# Fitting a helical minibinder to an HMA domain

How does a small helical protein hold on to a surface crowded with carboxylates? Acidic groups are comfortable in water, and a binder that covers them has to repay the loss of that solvation. The target here, an HMA domain-containing protein from Bacteroidota, poses this problem at a site where strands meet an acidic loop and an acidic tail. All structures and binding changes below come from computation, and none has been checked by experiment.

Target: MKTVLVFRTSVTTCRKARQVEPMLDSLMGSGESWNFDLEDCDHILRVEAFSLQASVIISSLRQAGYACEELED

Starting binder, 77 residues: SARELTTRAVNLLKKYIFFFGPAVTPRARRFMEDVRQGKLSLGEIIETLKEIAVETEDVNPEMQRKLRQLIEELERQ

Computed backbone of the complex, before any changes:
Amino acid sequence: MKTVLVFRTSVTTCRKARQVEPMLDSLMGSGESWNFDLEDCDHILRVEAFSLQASVIISSLRQAGYACEELED
Amino acid sequence: SARELTTRAVNLLKKYIFFFGPAVTPRARRFMEDVRQGKLSLGEIIETLKEIAVETEDVNPEMQRKLRQLIEELERQ
Repeated sequence: MKTVLVFRTSVTTCRKARQVEPMLDSLMGSGESWNFDLEDCDHILRVEAFSLQASVIISSLRQAGYACEELED
Repeated sequence: SARELTTRAVNLLKKYIFFFGPAVTPRARRFMEDVRQGKLSLGEIIETLKEIAVETEDVNPEMQRKLRQLIEELERQ
């Protein structure tokens, strides 16, 4: 069953999103996907995950130089 | 607190907004920005969340359950 993970980030522009795109693509397994909502003031990264953990996404974005924090609902 | 519940409701909307469709999405975005700017009373927040809940009732059952629970908790504030 797929889950939706959402993160606030410091990926504030399309240019920055393109910079991290190859890394995000490499993290995705079969049937998993990501997208940015840059209209949102928190610059949301949304991930549809089967097995990918939020901690992996957070550490990978931070290693790339971007703030990343999972949103609580 | 009302502030914490409102934040959770907004985060819930952010999670599902890509499924809201073109009729609801602009209103949801305006609501979230108005909340961020402190422009809405608690009553206005509750009323708008109820409207969004009705307009998105077919989007996702878990979203509806969480949203209705948050609205009920806000009403007790």

The target's strands present Val4, Val6, Asn35, Asp37, Ile44, Arg46 and Glu48. Its loop carries Glu39, Asp40, Cys41 and Asp42, and its tail ends in Leu71, Glu72 and Asp73. Each step makes one or more swaps in the reference, the best binder so far, and is judged against it.

## The margins of the interface

Q: Step 1 is V24A+R76A. Neither binder residue, Val24 in helix 2 or Arg76 in helix 4, keeps contact with the target. Would these swaps hurt how the binder sticks?

A: No, they are predicted to help, and both enter the reference. The alanines make no lasting contact either, so contacts do not explain the gain, and this step cannot divide the credit.

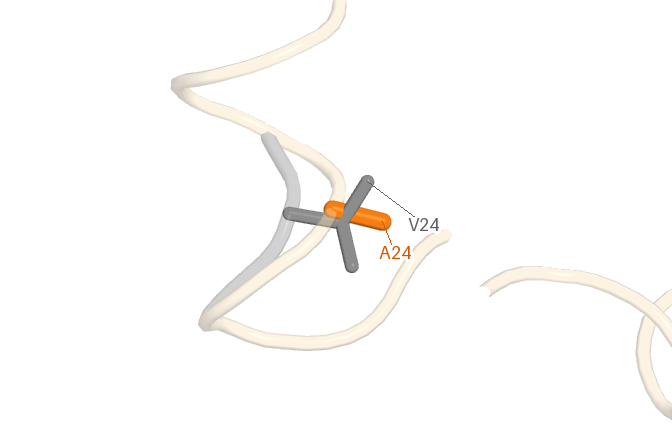
V24A, with the old side chain gray and the new one orange; target residues, blue in close-ups, are too distant to appear here. Throughout, dashed lines are the polar contacts of just the one model drawn; the text goes by what most predictions agree on, which may be fewer bonds.

Q: In step 2, binder Phe19 of helix 1 only grazes target Val4, Arg46 and Glu48. Does F19L cost us any binding?

A: No, predicted binding improves, and Leu19 is carried forward. The leucine has no steady target partner, while neighboring binder Phe18 trades target Asn35 for Glu48. A smaller residue at 19 may let that ring settle better against the strands.

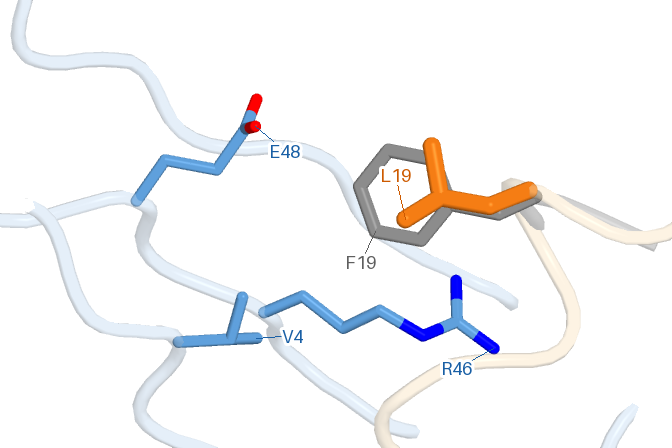
F19L beside target Val4, Arg46 and Glu48.

Q: Step 3 concerns binder Leu70 in helix 4, which has no persistent target contact. How does L70K alter the interaction?

A: The modelled interaction is greatly diminished, so the reference stands. Lys70 merely brushes target Asp73. Binder Glu62 and Met63 gain contacts with target Met1 and Val4, but binder Arg29 loses its salt bridge to target Asp37 and its packing against Glu39, and binder Lys66 loses its bridge to target Asp73. The binder seems to shift at the expense of useful charge pairs.

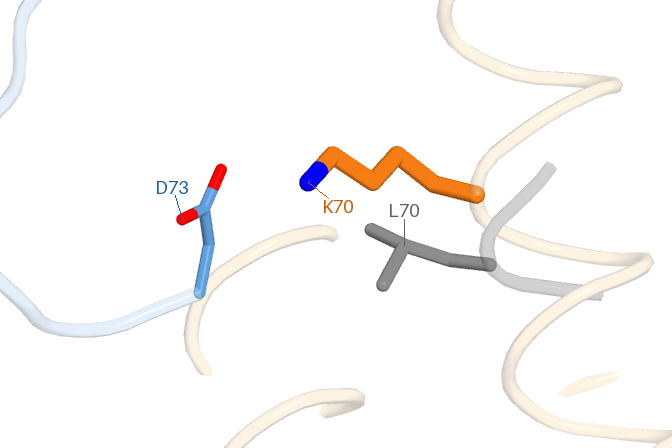
L70K near target Asp73, with the old binder laid onto the new pose.

Q: Step 4, E47R+P61E, changes binder Glu47 in helix 3 and Pro61 in helix 4, neither engaged with the target. Would dropping it mean missing a better binder?

A: No, it should bind about the same, and it is not kept. The new side chains find no target partners either.

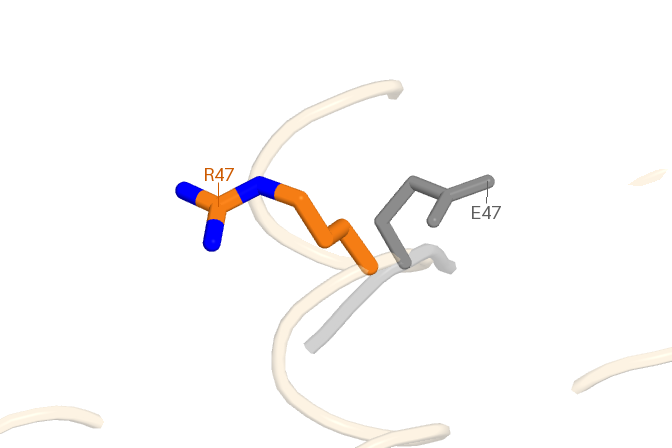
E47R, with no target residue near enough to draw.

## Helix 1 and the surfaces around it

Q: In helix 1, binder Asn11 rests against target Leu71 and hydrogen-bonds to the Glu72 backbone. Binder Lys14 lies against target Asp40 and Ile44, forms salt bridges with Asp40 and Asp42, and makes a backbone hydrogen bond to Arg46. Would step 5, N11W+K14T, hurt binding?

A: Yes, it is predicted to hurt badly and is discarded. No reliable bound arrangement emerges. Tryptophan may be too bulky, and threonine cannot form salt bridges, but their effects cannot be separated here.

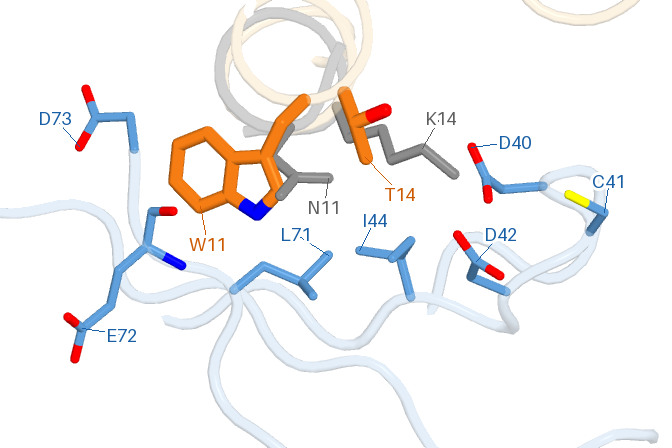
N11W+K14T among target Asp40, Asp42, Ile44, Leu71 and Glu72.

Q: The binder's own Glu72, in helix 4, holds no target residue. Does step 6, E72R, cost us anything?

A: No, computed binding holds about level, and the reference is unchanged. Arg72 also goes unpaired with the target, which probably explains why reversing the charge matters so little.

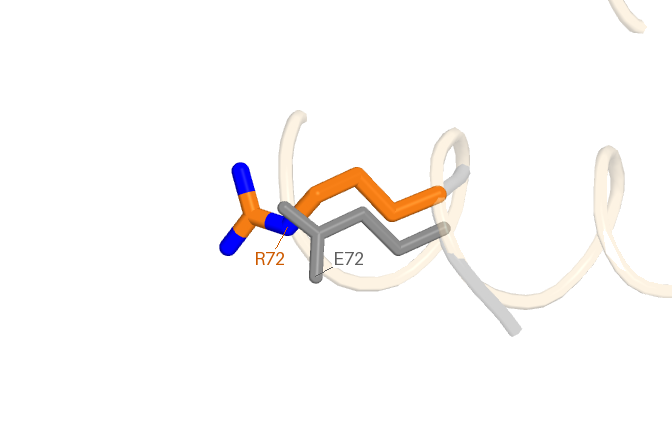
E72R on the binder, with no target residue within drawing range.

Q: Binder Lys39 sits in a loop without a steady target contact. How does step 7, K39R, alter the interaction?

A: It leaves the predicted interaction essentially unaltered and is not adopted. Arginine preserves the charge and likewise stays off the interface.

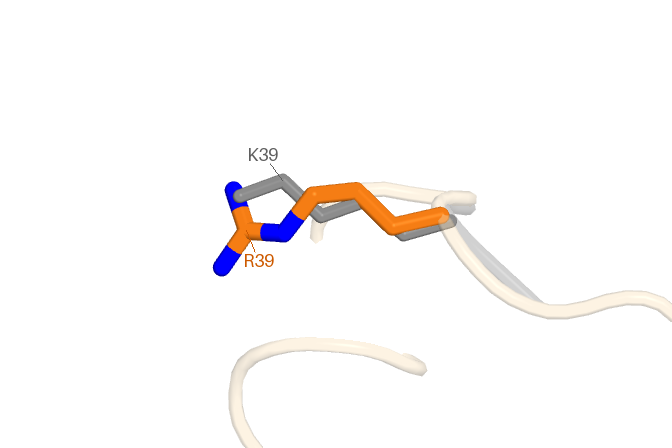
K39R, with no target residue close enough to show.

Q: Step 8, R3E, changes binder Arg3, which lies early in helix 1 without engaging the target. Would skipping it mean missing a better binder?

A: No, expected binding is about the same, so Arg3 stays. Glu3 makes no lasting contact and is presumably too far from the target's acids to be strongly repelled.

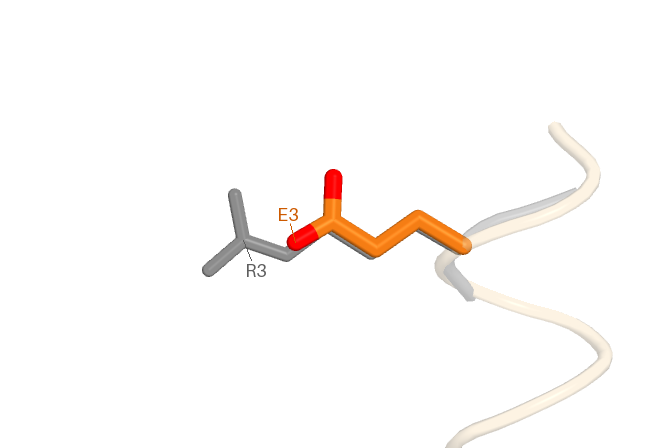
R3E, with the target too distant to draw.

Q: Binder Asn11 meets target Leu71 and the Glu72 backbone, while binder Arg36 in helix 2 skims target Cys41. Would step 9, N11M+R36F, hurt binding?

A: Yes, the predicted loss is large, and both swaps are rejected. The model cannot place this binder reliably. Methionine, like tryptophan earlier, lacks asparagine's small polar amide, but each came with a second swap, so blaming position 11 is tentative.

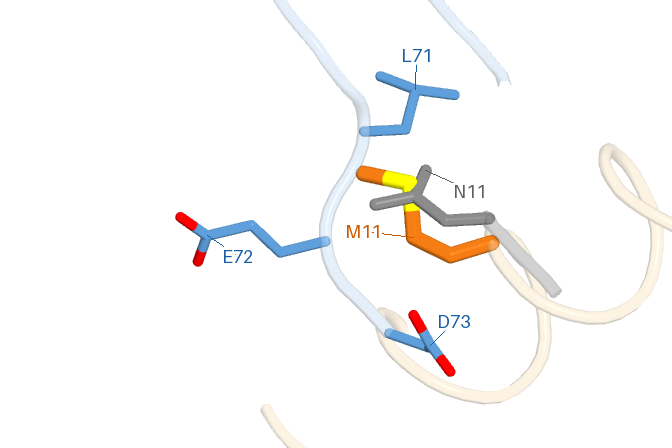
N11M beside target Leu71, Glu72 and Asp73.

Q: Binder Phe18 in helix 1 lies against target Arg46 and Glu48, and binder Met32 in helix 2 just reaches target Asp40. Does step 10, F18E+M32Y, cost us binding?

A: Yes, much of the predicted binding is lost, and the reference stands. There is no dependable complex to inspect. Glutamate would replace an aromatic face with a negative charge near target Glu48, though the bulkier Tyr32 could also be responsible.

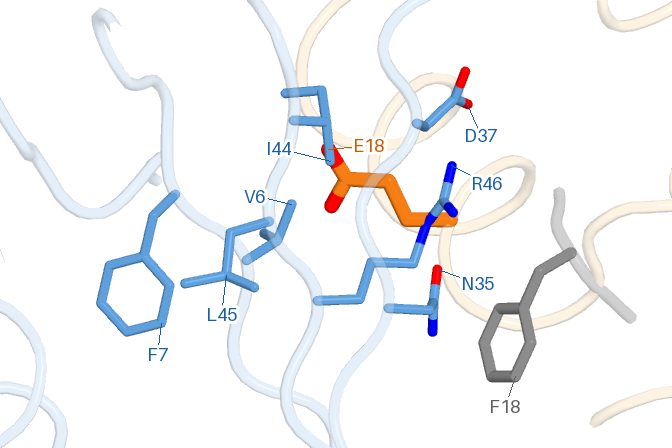
F18E laid onto the earlier pose, near target Asn35, Asp37, Ile44 and Arg46.

## The target's tail and acidic loop

Q: Neither binder Thr6 in helix 1 nor binder Leu70 in helix 4 keeps a target contact. How does step 11, T6I+L70K, alter the interaction?

A: The predicted interaction is enhanced, and the pair joins the reference. Lys70 now presses against target Asp73 and hydrogen-bonds to its backbone, while binder Arg8 gains a salt bridge to target Glu72. L70K alone fared far worse on the same reference, so Ile6 makes the difference despite having no steady target contact. It may adjust how the helices pack, although T6I is never tested alone.

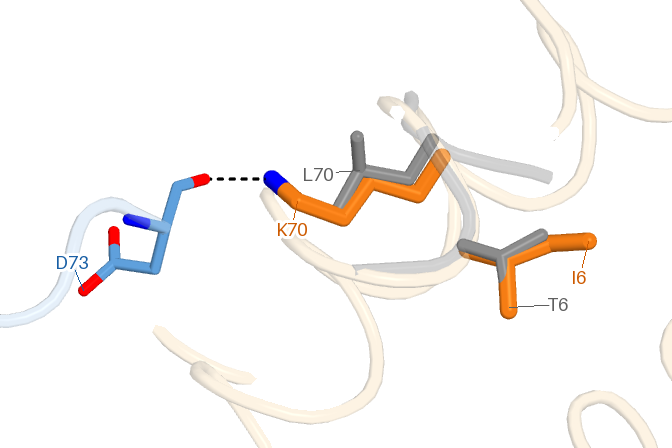
T6I+L70K with target Asp73.

Q: Binder Lys14 pairs with target Asp40 and Asp42 and contacts Ile44 and Arg46, while binder Lys70 holds target Asp73. Would omitting step 12, K14Y+K70Y, mean missing a better binder?

A: No, drop it, as predicted binding declines sharply. Tyr14 hydrogen-bonds to both loop aspartates and lies against target Asp40, Ile44 and Leu71, but Tyr70 hardly reaches the tail. Binder Arg8 loses its salt bridge, and binder Lys15 its hydrogen bond to the target Val4 backbone. Binder Asn11 gains contact with target Asp73, and binder Arg36 with target Asp40 and Cys41, yet these apparently cannot replace the lysines' charges.

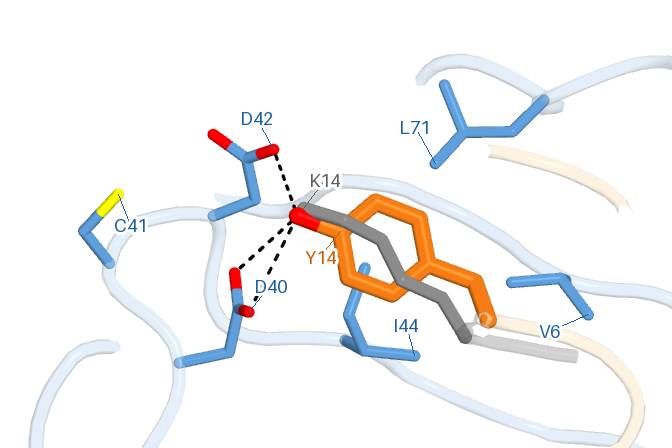
K14Y among target Asp40, Asp42, Ile44 and Leu71.

Q: Step 13 changes only binder Lys14, the partner of target Asp40, Asp42, Ile44 and Arg46. Would K14L hurt how the binder sticks?

A: Yes, it is predicted to hurt severely, so lysine stays. Leu14 preserves the packing against target Asp40 and Ile44 and the backbone hydrogen bond to Arg46, and binder Asn11 and Arg36 gain the same contacts as in step 12. What disappears is the lysine's salt bridging. Positive charge therefore seems to be the key here, which also fits the threonine and tyrosine variants.

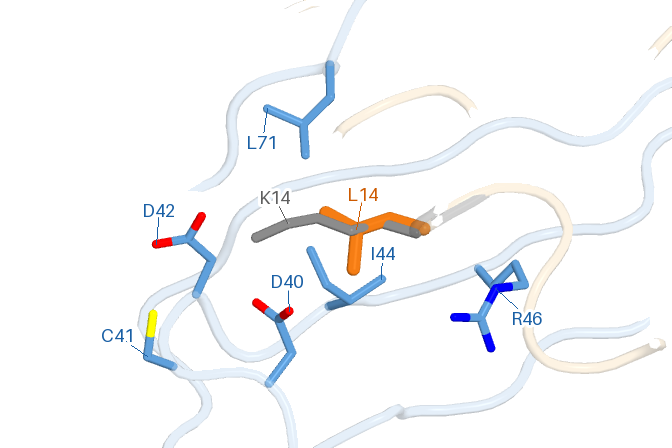
K14L among target Asp40, Asp42, Ile44 and Arg46.

## Along helices 1 and 2

Q: Binder Arg8 in helix 1 forms a salt bridge with target Glu72 and leans on Asp73, while binder Met32 grazes target Asp40. Does step 14, R8M+M32R, cost us anything?

A: Yes, computed binding falls steeply, and neither swap is kept. No trustworthy placement is found. Met8 cannot pair with the tail's charge, and Arg32 may fit poorly where methionine sat, so either could be the cause.

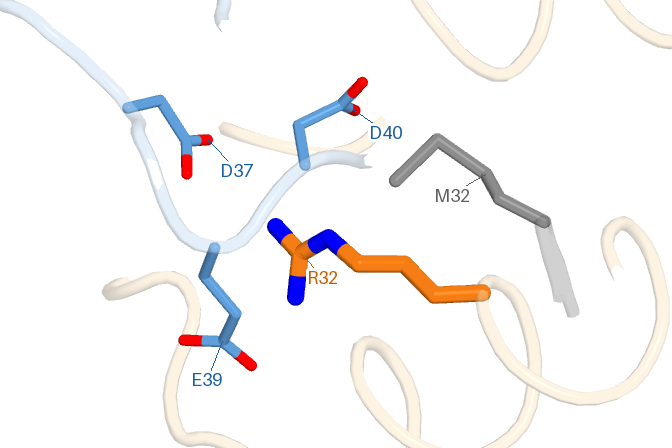
M32R laid onto the earlier pose, near target Asp37, Glu39 and Asp40.

Q: Binder Phe18 covers target Arg46 and Glu48. Binder Arg29 in helix 2 forms salt bridges with target Asp37 and Glu39, close to the like charge of target Arg46. How does step 15, F18I+R29P, alter the interaction?

A: The predicted interaction is much weaker, with no well-defined complex, and the reference is retained. Isoleucine lacks the flat ring, while proline removes the charge and may distort helix 2. Their shares of the loss are unknown.

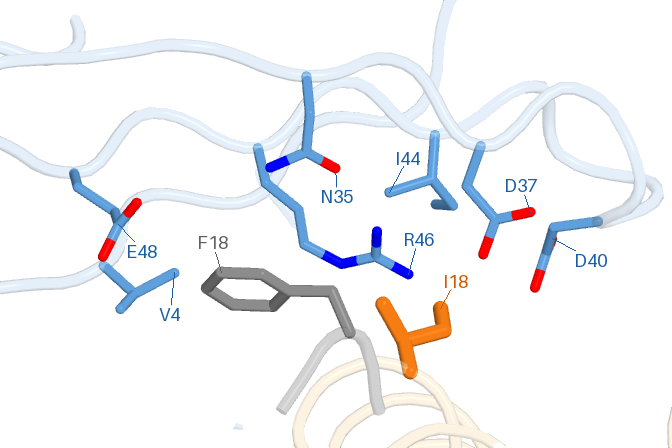
F18I laid onto the earlier pose, near target Asn35, Asp37, Arg46 and Glu48.

Q: In helix 1, binder Arg8 pairs with target Glu72, and both it and binder Leu12 contact target Asp73. Would leaving out step 16, R8H+L12K, mean missing a better binder?

A: No, leave it out, since it should bind far worse. Its position on the target is uncertain. Histidine is shorter than arginine and mostly neutral, and Lys12 may spoil local packing. Moving a positive charge along the helix apparently does not preserve its value.

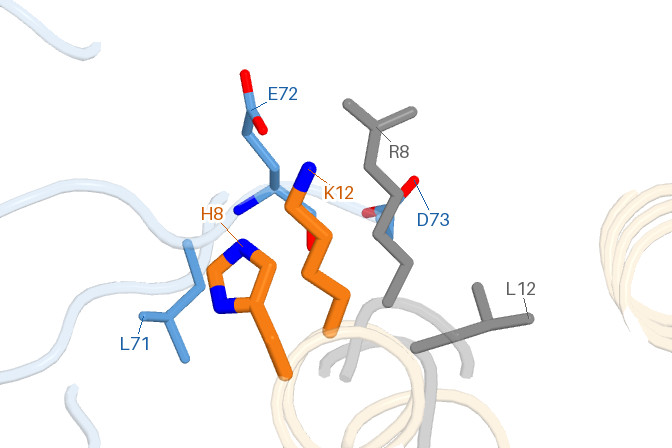
R8H+L12K laid onto the earlier pose, beside target Leu71, Glu72 and Asp73.

Q: Binder Ala24 in helix 2 has no lasting target contact. Would step 17, A24V, which restores the starting residue, hurt binding?

A: Yes, the predicted damage is large, with no reliable docking, so Ala24 stays. Contacts offer no explanation, but branched valine favors helices less and may disturb the binder's own packing. This suggests that V24A contributed in step 1, although the background has since changed.

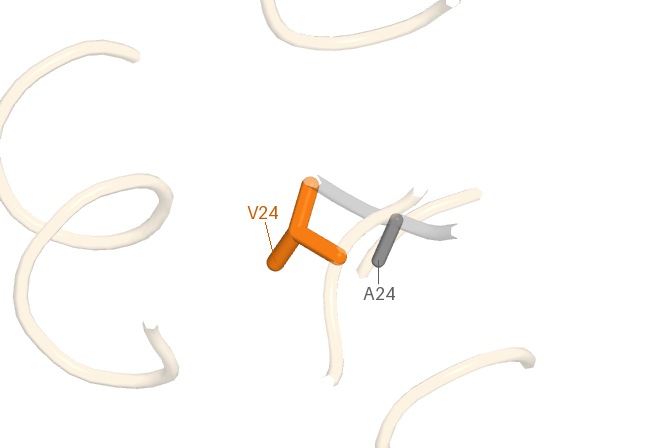
A24V laid onto the earlier pose, with no target residue close enough to draw.

## The whole interface

The best design is the reference from step 11. It carries T6I+F19L+V24A+L70K+R76A, has a confidently modelled interface, and is predicted to bind far better than the start.

Final binder: SARELITRAVNLLKKYIFLFGPAATPRARRFMEDVRQGKLSLGEIIETLKEIAVETEDVNPEMQRKLRQKIEELEAQ

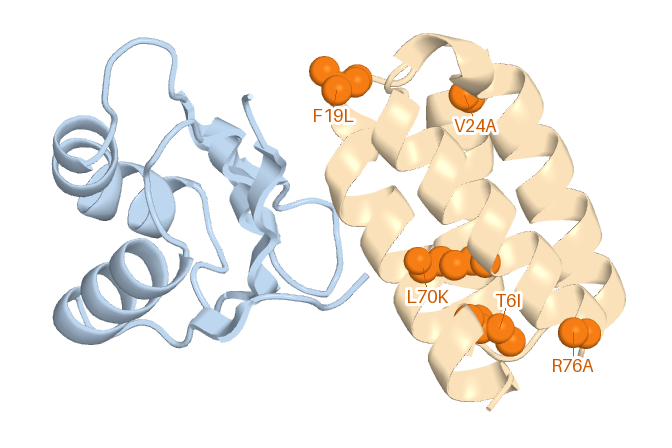
The final complex, with the target pale blue, the binder pale orange and side chains that differ from the start as orange spheres.

The predictions favor positive side chains placed where they can reach particular target acids. The clearest case is binder Lys14, paired with target Asp40 and Asp42. Binder Arg29 serves target Asp37 and Glu39, while binder Arg8, Lys15, Lys66 and, in the company of Ile6, Lys70 hold the tail. Binder Lys15 also lies across target Val4 and Val6. The binder's small polar Asn11, aliphatic Leu12 and aromatic Phe18 complete the surface, though these, like Arg8 and Arg29, are tested only in paired swaps, and Lys15 and Lys66 are never varied.

Beyond the direct contacts, the predictions prefer leucine to phenylalanine at binder position 19 and alanine to valine at 24, and show little return from changing distant charges. They argue against a neutral residue at 14, even one that packs well, and more tentatively against bulk at 11, losing the ring at 18, or removing the arginines at 8 and 29.